Side-chain choices for a minibinder against the human Clu domain

The target is the Clu domain of human clustered mitochondria protein homolog.

Target sequence: RAEDAYTSRLGYEEHIPGQTRDWNEELQTTRELPRKNLPERLLRERAIFKVHSDFTAAATRGAMAVIDGNVMAINPSEETKMQMFIWNNIFFSLGFDVRDHYKDFGGDVAAYVAPTNDLNGVRTYNAVDVEGLYTLGTVVVDYRGYRVTAQSIIPGILERDQEQSVIYGSIDFGKTVVSHPRYLELLERTSRPLKILRHQVLNDRDEEVELCSSVECKGIIGNDGRHYILDLLRTFPPDLNFL

Starting minibinder sequence: RRHRLRIELSDDNDDDDIEETRRAVARFAAFALSWYEANGATPRILRYAFFMWFKMHGLRFKSLEIS

In silico complex, binder last:
């Protein structure tokens, strides 16, 4: 079964432009492969590595095409650092949505560092490997002096009765903070490896909200039923004693 | 085939210049719809673009309808 899934998703299609691949589905299904014995774990690791390698290659090509001016921006009238692109079922951005309300802190520096911190957060949560908790496929590309973030796309965002798809974490730069019992349960399984315990944060009305992650971390349930987390840039605050 | 977008902003947005925000949303919507039609994108992709745009600007909305 695992070998069949690996072959059907990763096989000959690497010679075809990846325009038709559902990167998110492929990435997440490899992480769902069985892992109860050593042969299964080895097949799972190979499948994860292969799909991630294919995604990285496609993301790198797309990021270069974006910077070279060969991909149309969704919002061409905005500043370059705010522009967004979608190509080959991958989302690209040049700026990261850090808290820009401190407009006098170096915007270029924040935009450069935040993607790396988010990628490190993704890697950290993936290393804990909690069943049922998913991250975005994420690649950071440095090209011609630009840093591009490329991410897979969560299916079903803003479909049906949702005013806002974020059901856990911070919305609107921290003015709204919401909690969710399933996200608390899943994230608590990461608490010991990451040393991020359940804790209270205050919203802008001084109401306590319980989280088990950095306040910037957002939880979204895709229309595939998977519980995703994103905006992981502050998973581990920097230890200034080591910098 | 012509497509329409209807966007309702949340009343909870704390924006000192709500009219500039409405103009920015309208500009993004116009370009995103044009991009969507020009590139043969899907409604799922267009909704994702809006989600990411609102997230980037720290804005909330009540509804997004594509017709």
């Amino acid at each position: 079964r695992a070998e069949d899934a690996y072959t059907s998703r990763l096989g000959y299609e690497e010679h075809i432009p990846g325009q038709t691949r559902d990167w998110n589905e492929e990435l997440q299904t490899t992480r769902e492969l069985p892992r109860k014995n050593l042969p299964e774990r080895l097949l799972r690791e190979r499948a994860i590595f292969k799909v991630h390698s294919d995604f990285t290659a496609a993301a790198t090509r797309g990021a270069m095409a974006v910077i070279d001016g060969n991909v149309m921006a969704i919002n061409p009238s905005e500043e370059t650092k705010m522009q967004m692109f979608i190509w080959n079922n991958i989302f690209f951005s040049l700026g990261f949505d850090v808290r820009d309300h401190y407009k006098d802190f170096g915007g270029d520096v924040a935009a450069y560092v935040a993607p790396t911190n988010d990628l490190n957060g993704v890697r950290t949560y993936n290393a804990v490997d909690v069943e049922g908790l998913y991250t975005l496929g994420t690649v950071v590309v440095d090209y011609r002096g630009y840093r591009v973030t490329a991410q897979s796309i969560i299916p079903g965002i803003l479909e049906r009765d949702q005013e806002q798809s974020v059901i856990y974490g911070s919305i609107d730069f921290g003015k709204t903070v919401v909690s969710h019992p399933r996200y608390l349960e899943l994230l608590e399984r990461t608490s010991r490896p990451l040393k991020i315990l359940r804790h209270q944060v205050l919203n802008d009305r001084d109401e306590e909200v319980e989280l088990c992650s950095s306040v910037e971390c957002k939880g979204i349930i895709g229309n595939d039923g998977r519980h995703y987390i994103l905006d992981l840039l502050r998973t581990f605050p920097p230890d200034l004693n080591f910098l | 085939r012509r497509h329409r977008l209807r966007i309702e902003l949340s009343d909870d947005n704390d924006d000192d210049d709500i009219e500039e925000t409405r103009r920015a949303v309208a500009r993004f919507a116009a370009f995103a719809l044009s991009w969507y039609e020009a590139n043969g994108a899907t409604p799922r992709i267009l909704r994702y673009a809006f989600f990411m745009w609102f997230k980037m600007h720290g804005l909330r909305f009540k509804s997004l309808e594509i017709s």

Every structure here, and every gain, loss or neutral effect, is computed rather than measured.

The first step, p.Lys62Leu in the binder's second strand, is predicted to be neutral. Lysine only grazes target Gln162 and Glu163, and leucine only grazes Glu163, so little seems to depend on this side chain. The starting design remains the current lead.

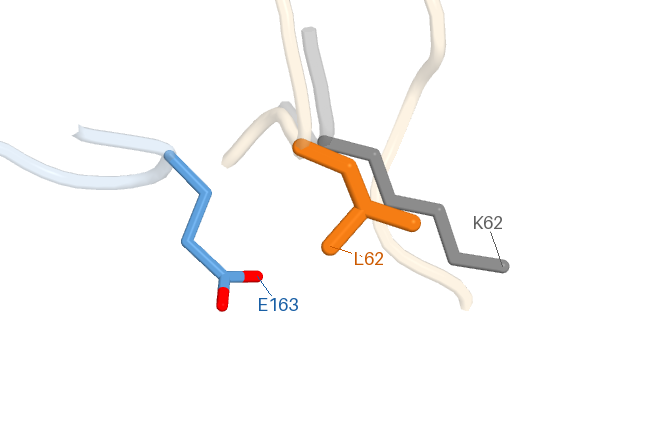
The p.Lys62Leu mutation beside target Glu163, with the old side chain gray, the new one orange and the target blue. Throughout, dashed lines are the polar contacts of just the one model drawn; a bond that most other predictions lack is treated as absent in the text.

The triple mutation p.Phe28Thr/p.Tyr48Leu/p.Phe61Leu underperforms severely in silico. In helix 1, binder Phe28 rests against target Ile74, Asn75 and Met84, whereas threonine hardly reaches the surface. In helix 2, Leu48 keeps target Ile153 and adds Ile86, but loses tyrosine's contacts with Phe91, Ile154 and Ile157. Loop residue Leu61 retains target Leu158. Lost aromatic packing is a likely cause, though this step isolates no mutation.

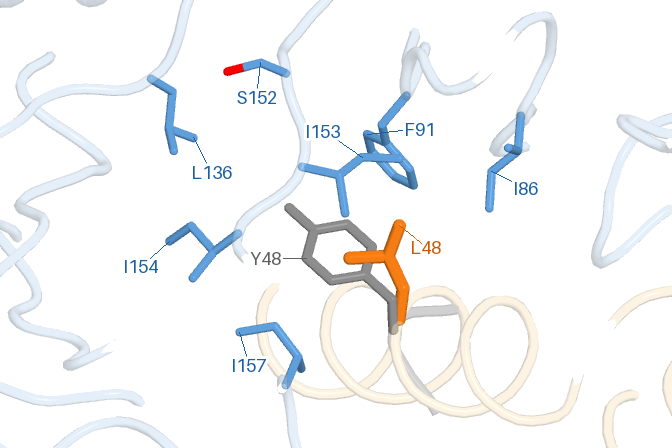
The p.Tyr48Leu site among target Ile86, Phe91, Ile153, Ile154 and Ile157.

In helix 1, p.Trp35Ser is predicted to be strongly deleterious. Tryptophan spans target Met72, Ile74 and Ile86, while serine merely brushes Ile74. A small polar side chain probably leaves this hydrophobic patch uncovered.

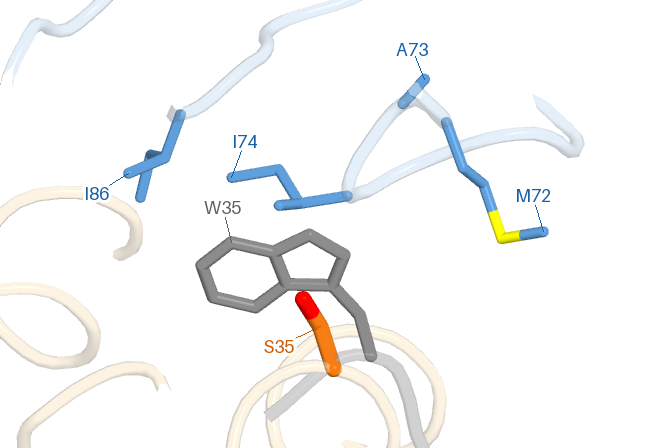
The p.Trp35Ser site with target Met72, Ile74 and Ile86.

The loop mutation p.Arg60Tyr is computed to be neutral. Both side chains lie against target Ile171 and Asp172. Tyrosine exchanges a hydrogen bond to target Thr176 for one to the Ile171 backbone, apparently an even trade.

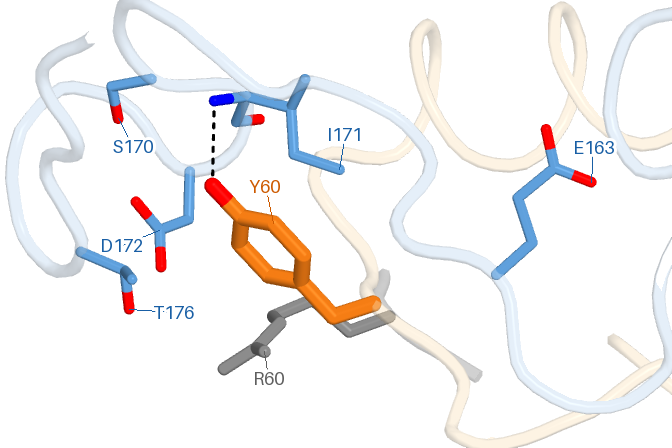
The p.Arg60Tyr site near target Ile171, Asp172 and Thr176.

Within helix 2, p.Ile45Met/p.Met52Ile/p.Trp53Phe is computed to be highly unfavorable. Binder Met45 and Ile52 keep their respective target partners, Ile86 and Phe91, and add others. Binder Phe53 still meets target Met84, but lacks tryptophan's ring NH and loses both the hydrogen bond and the packing with Glu78. Binder Trp35 also loses target Met72 and Ile74. Any of the three mutations could contribute.

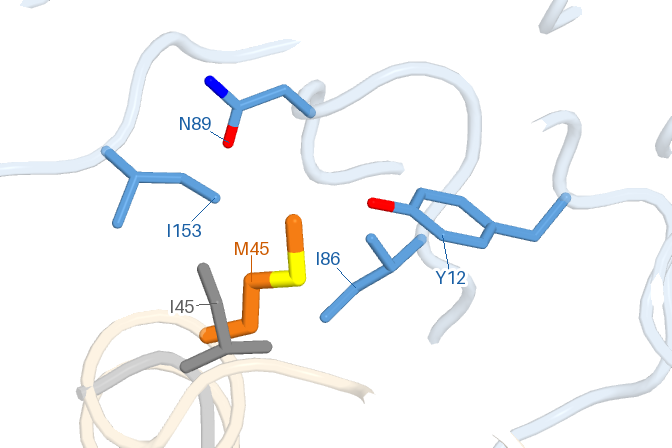
The p.Ile45Met site with target Tyr12, Ile86, Asn89 and Ile153.

With p.Phe61Tyr, the design matches the current lead in silico. This loop residue keeps target Leu158 and adds hydrogen bonds to the backbone of target Glu163 and Ser165. Such bonds may only repay the cost of displacing water.

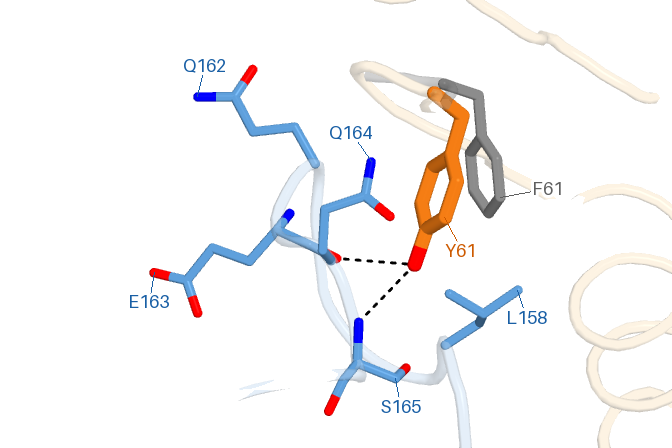
The p.Phe61Tyr site beside target Leu158, Glu163, Gln164 and Ser165.

In helix 1, p.Phe31Asp is predicted to be beneficial. Phenylalanine leans on target Pro76 and Ser77. Aspartate sits against target Asn75 and Pro76 and hydrogen bonds to both the backbone and side chain of Ser77. A carboxylate seems to suit this loop's hydrogen-bond donors better than a nonpolar ring does. This variant becomes the current lead.

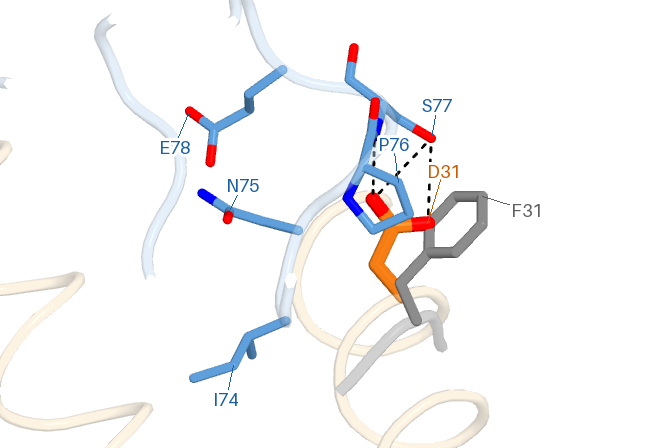
The p.Phe31Asp site facing target Asn75, Pro76 and Ser77.

Next, p.Arg44Asn in helix 2 has no appreciable computed effect. Arginine's packing against target Gly156 gives way to a hydrogen bond with that residue's backbone, plausibly of similar worth. Arginine stays.

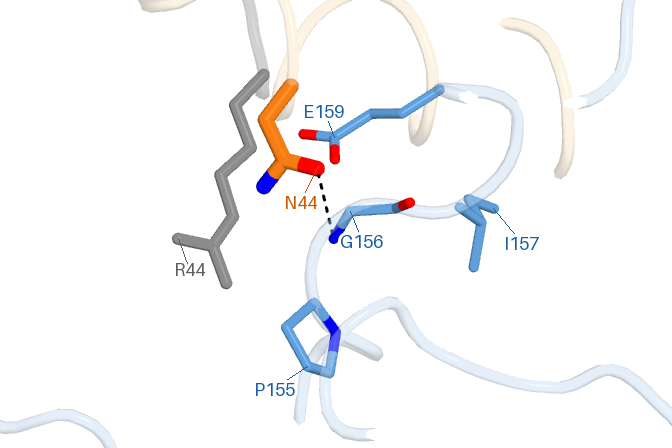
The p.Arg44Asn site near target Pro155, Gly156 and Glu159.

Tried alone, p.Phe61Leu slightly outperforms the current lead in silico and is carried forward. Leucine preserves the contact with target Leu158, and its backbone pairs with that of target Gln164. The loop may settle better, although tyrosine's extra hydrogen bonds bring no gain. The result also suggests that the earlier triple containing this mutation suffers from its changes at binder positions 28 or 48.

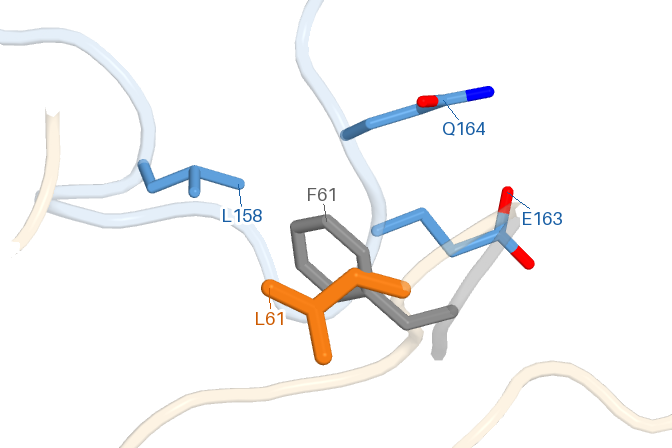
The p.Phe61Leu site with target Leu158, Glu163 and Gln164.

The helix 1 mutation p.Asn39Thr is predicted to be neutral and is set aside. Both residues only skim target Met72, so there is little contact to gain or lose.

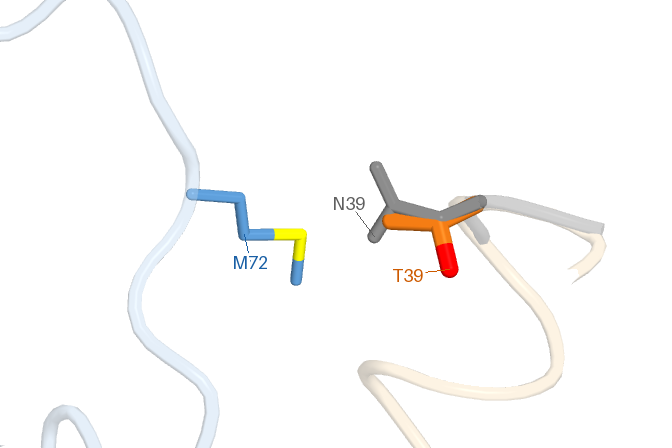
The p.Asn39Thr site next to target Met72.

Reversing a charge with p.Arg44Asp leaves the design level with the current lead in silico. In the model of the current lead, binder Arg44 forms a salt bridge with target Glu159, whereas aspartate hydrogen bonds to the backbone of target Gly156. Positive, uncharged and negative side chains fare alike here, so charge seems to matter little. Arginine is retained.

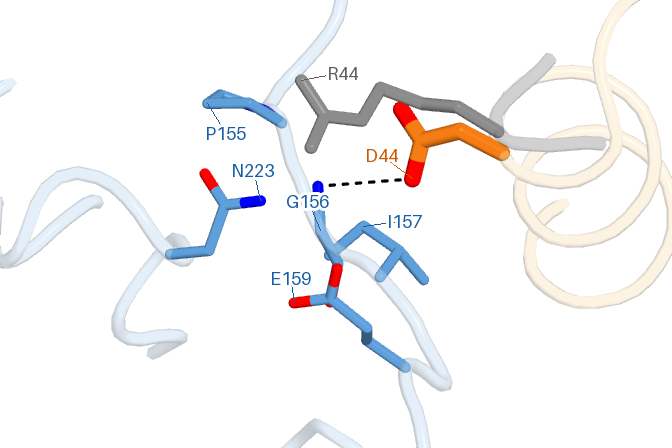
The p.Arg44Asp site with target Pro155, Gly156, Ile157 and Glu159.

The combination p.Asp15Val/p.Asn39Thr/p.Phe50Val is computed to be favorable and becomes the current lead. Before and after, binder loop position 15 has no stable target contact, position 39 grazes target Met72, and position 50 in helix 2 grazes target Leu158. Binder Leu64 now reaches target Leu158, but contacts elsewhere disappear. The contacts do not clearly explain the gain, and p.Asn39Thr alone is predicted to be neutral.

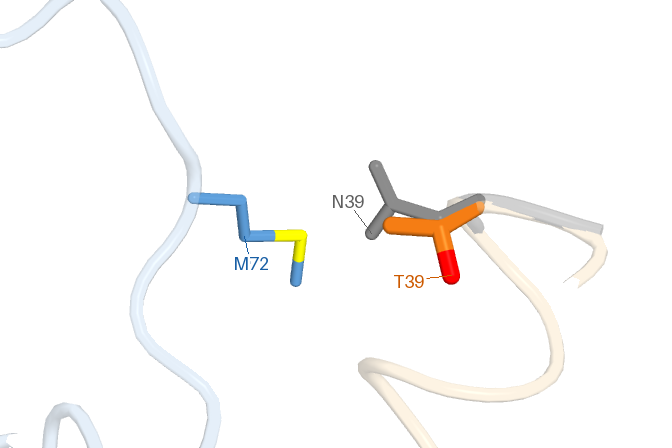
The p.Asn39Thr site in the triple mutant, beside target Met72.

In helix 2, p.His57Tyr is predicted to be neutral. Both side chains hydrogen bond to target Glu78. Tyrosine also presses against target Glu78 and Met82, and its backbone bonds to target Arg99, but these additions apparently count for little. Histidine stays.

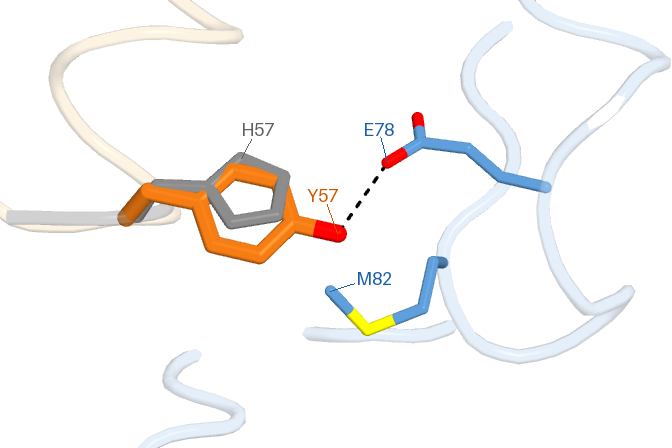
The p.His57Tyr site with target Glu78 and Met82.

The step p.Asp14Gln/p.Arg47Lys/p.Leu61Lys performs on a par with the current lead in silico. Binder Gln14 keeps a backbone hydrogen bond to target Lys175 and removes a negative charge near target Asp204. Binder Lys47 still touches target Leu158, but loses arginine's bond to that residue's backbone and its contact with Glu159. Binder Lys61 also keeps target Leu158, and bonds to the backbone of Gln162 and Glu163. The effects may be small or may cancel, and none of the three is kept.

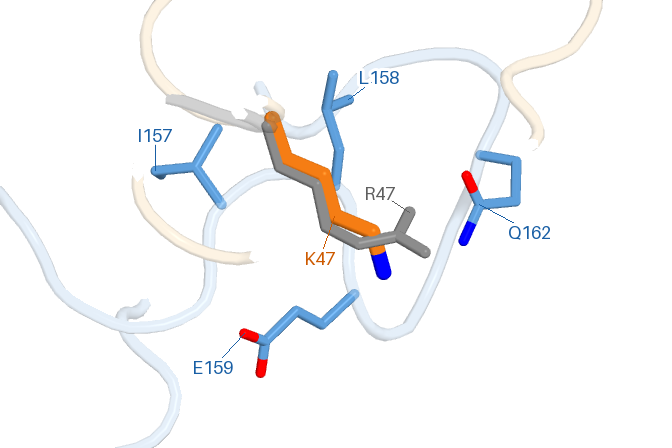
The p.Arg47Lys site near target Ile157, Leu158, Glu159 and Gln162.

On its own, p.Arg47His is computed to be neutral and is not carried forward. Histidine reproduces arginine's hydrogen bond to the backbone of target Leu158 and its packing against Leu158 and Glu159, which probably explains the tolerance.

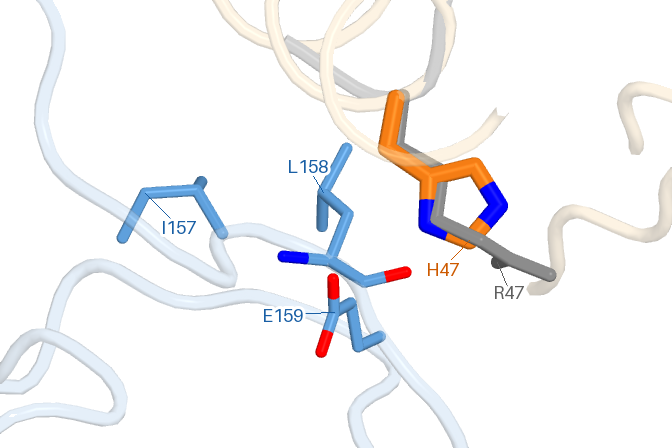
The p.Arg47His site with target Ile157, Leu158 and Glu159.

With p.Trp35Val/p.Met52Leu/p.Leu61Val, the design underperforms in silico by a wide margin. Binder Val35 keeps target Met72 and Ile74 and adds Pro76, but no longer reaches Ile86. Binder Leu52 and Val61 retain target Phe91 and Leu158, respectively, while binder Phe28 loses target Ile74 and Met84. Given the serine result, losing tryptophan's bulk is a plausible cause, though the other two mutations may contribute.

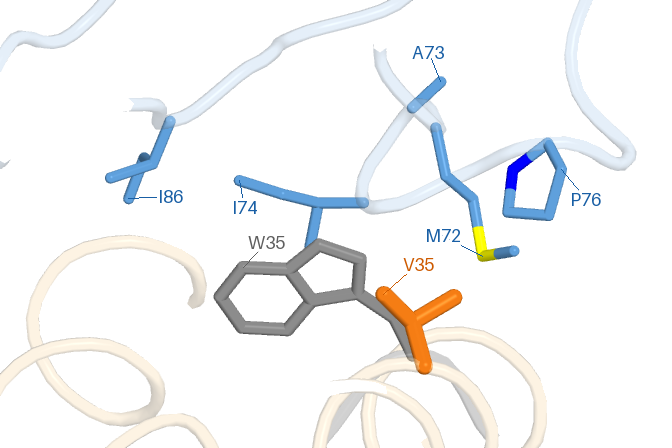
The p.Trp35Val site among target Met72, Ile74, Pro76 and Ile86.

The best design of the series carries p.Asp15Val/p.Phe31Asp/p.Asn39Thr/p.Phe50Val/p.Phe61Leu. It far outperforms the start in silico, and its interface is predicted with confidence.

Final minibinder sequence: RRHRLRIELSDDNDVDDIEETRRAVARFAADALSWYEATGATPRILRYAVFMWFKMHGLRLKSLEIS

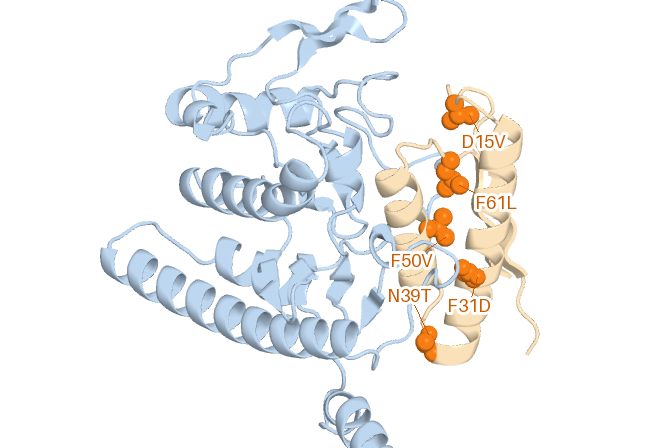
The final complex, with the target pale blue, the binder pale orange and the side chains that differ from the start as orange spheres.

Against this target, the predictions favor large aromatic side chains over the hydrophobic surface. The clearest case is binder Trp35, covering target Met72, Ile74 and Ile86. Binder Phe28 against target Ile74 and Met84, Tyr48 against target Phe91 and nearby isoleucines, and Trp53 against target Glu78 and Met84 also look worth keeping, as do binder Ile45 and Met52, although all of these change only in combinations. Binder Phe51 covers target Ile157, Leu158, Val166 and Ile220, but is untested.

Where the binder meets target loops, the predictions favor aspartate at position 31, hydrogen bonding to target Ser77, and slightly prefer leucine to phenylalanine at position 61, beside target Leu158. Binder Val15, Thr39 and Val50 are favored as a group, for unclear reasons. Binder positions 44, 47, 57, 60 and 62 tolerate the replacements tried, and extra contacts alone do not ensure a computed gain. Above all, the predictions argue against shrinking the aromatic side chains that cover the target's hydrophobic patches, especially to small polar ones.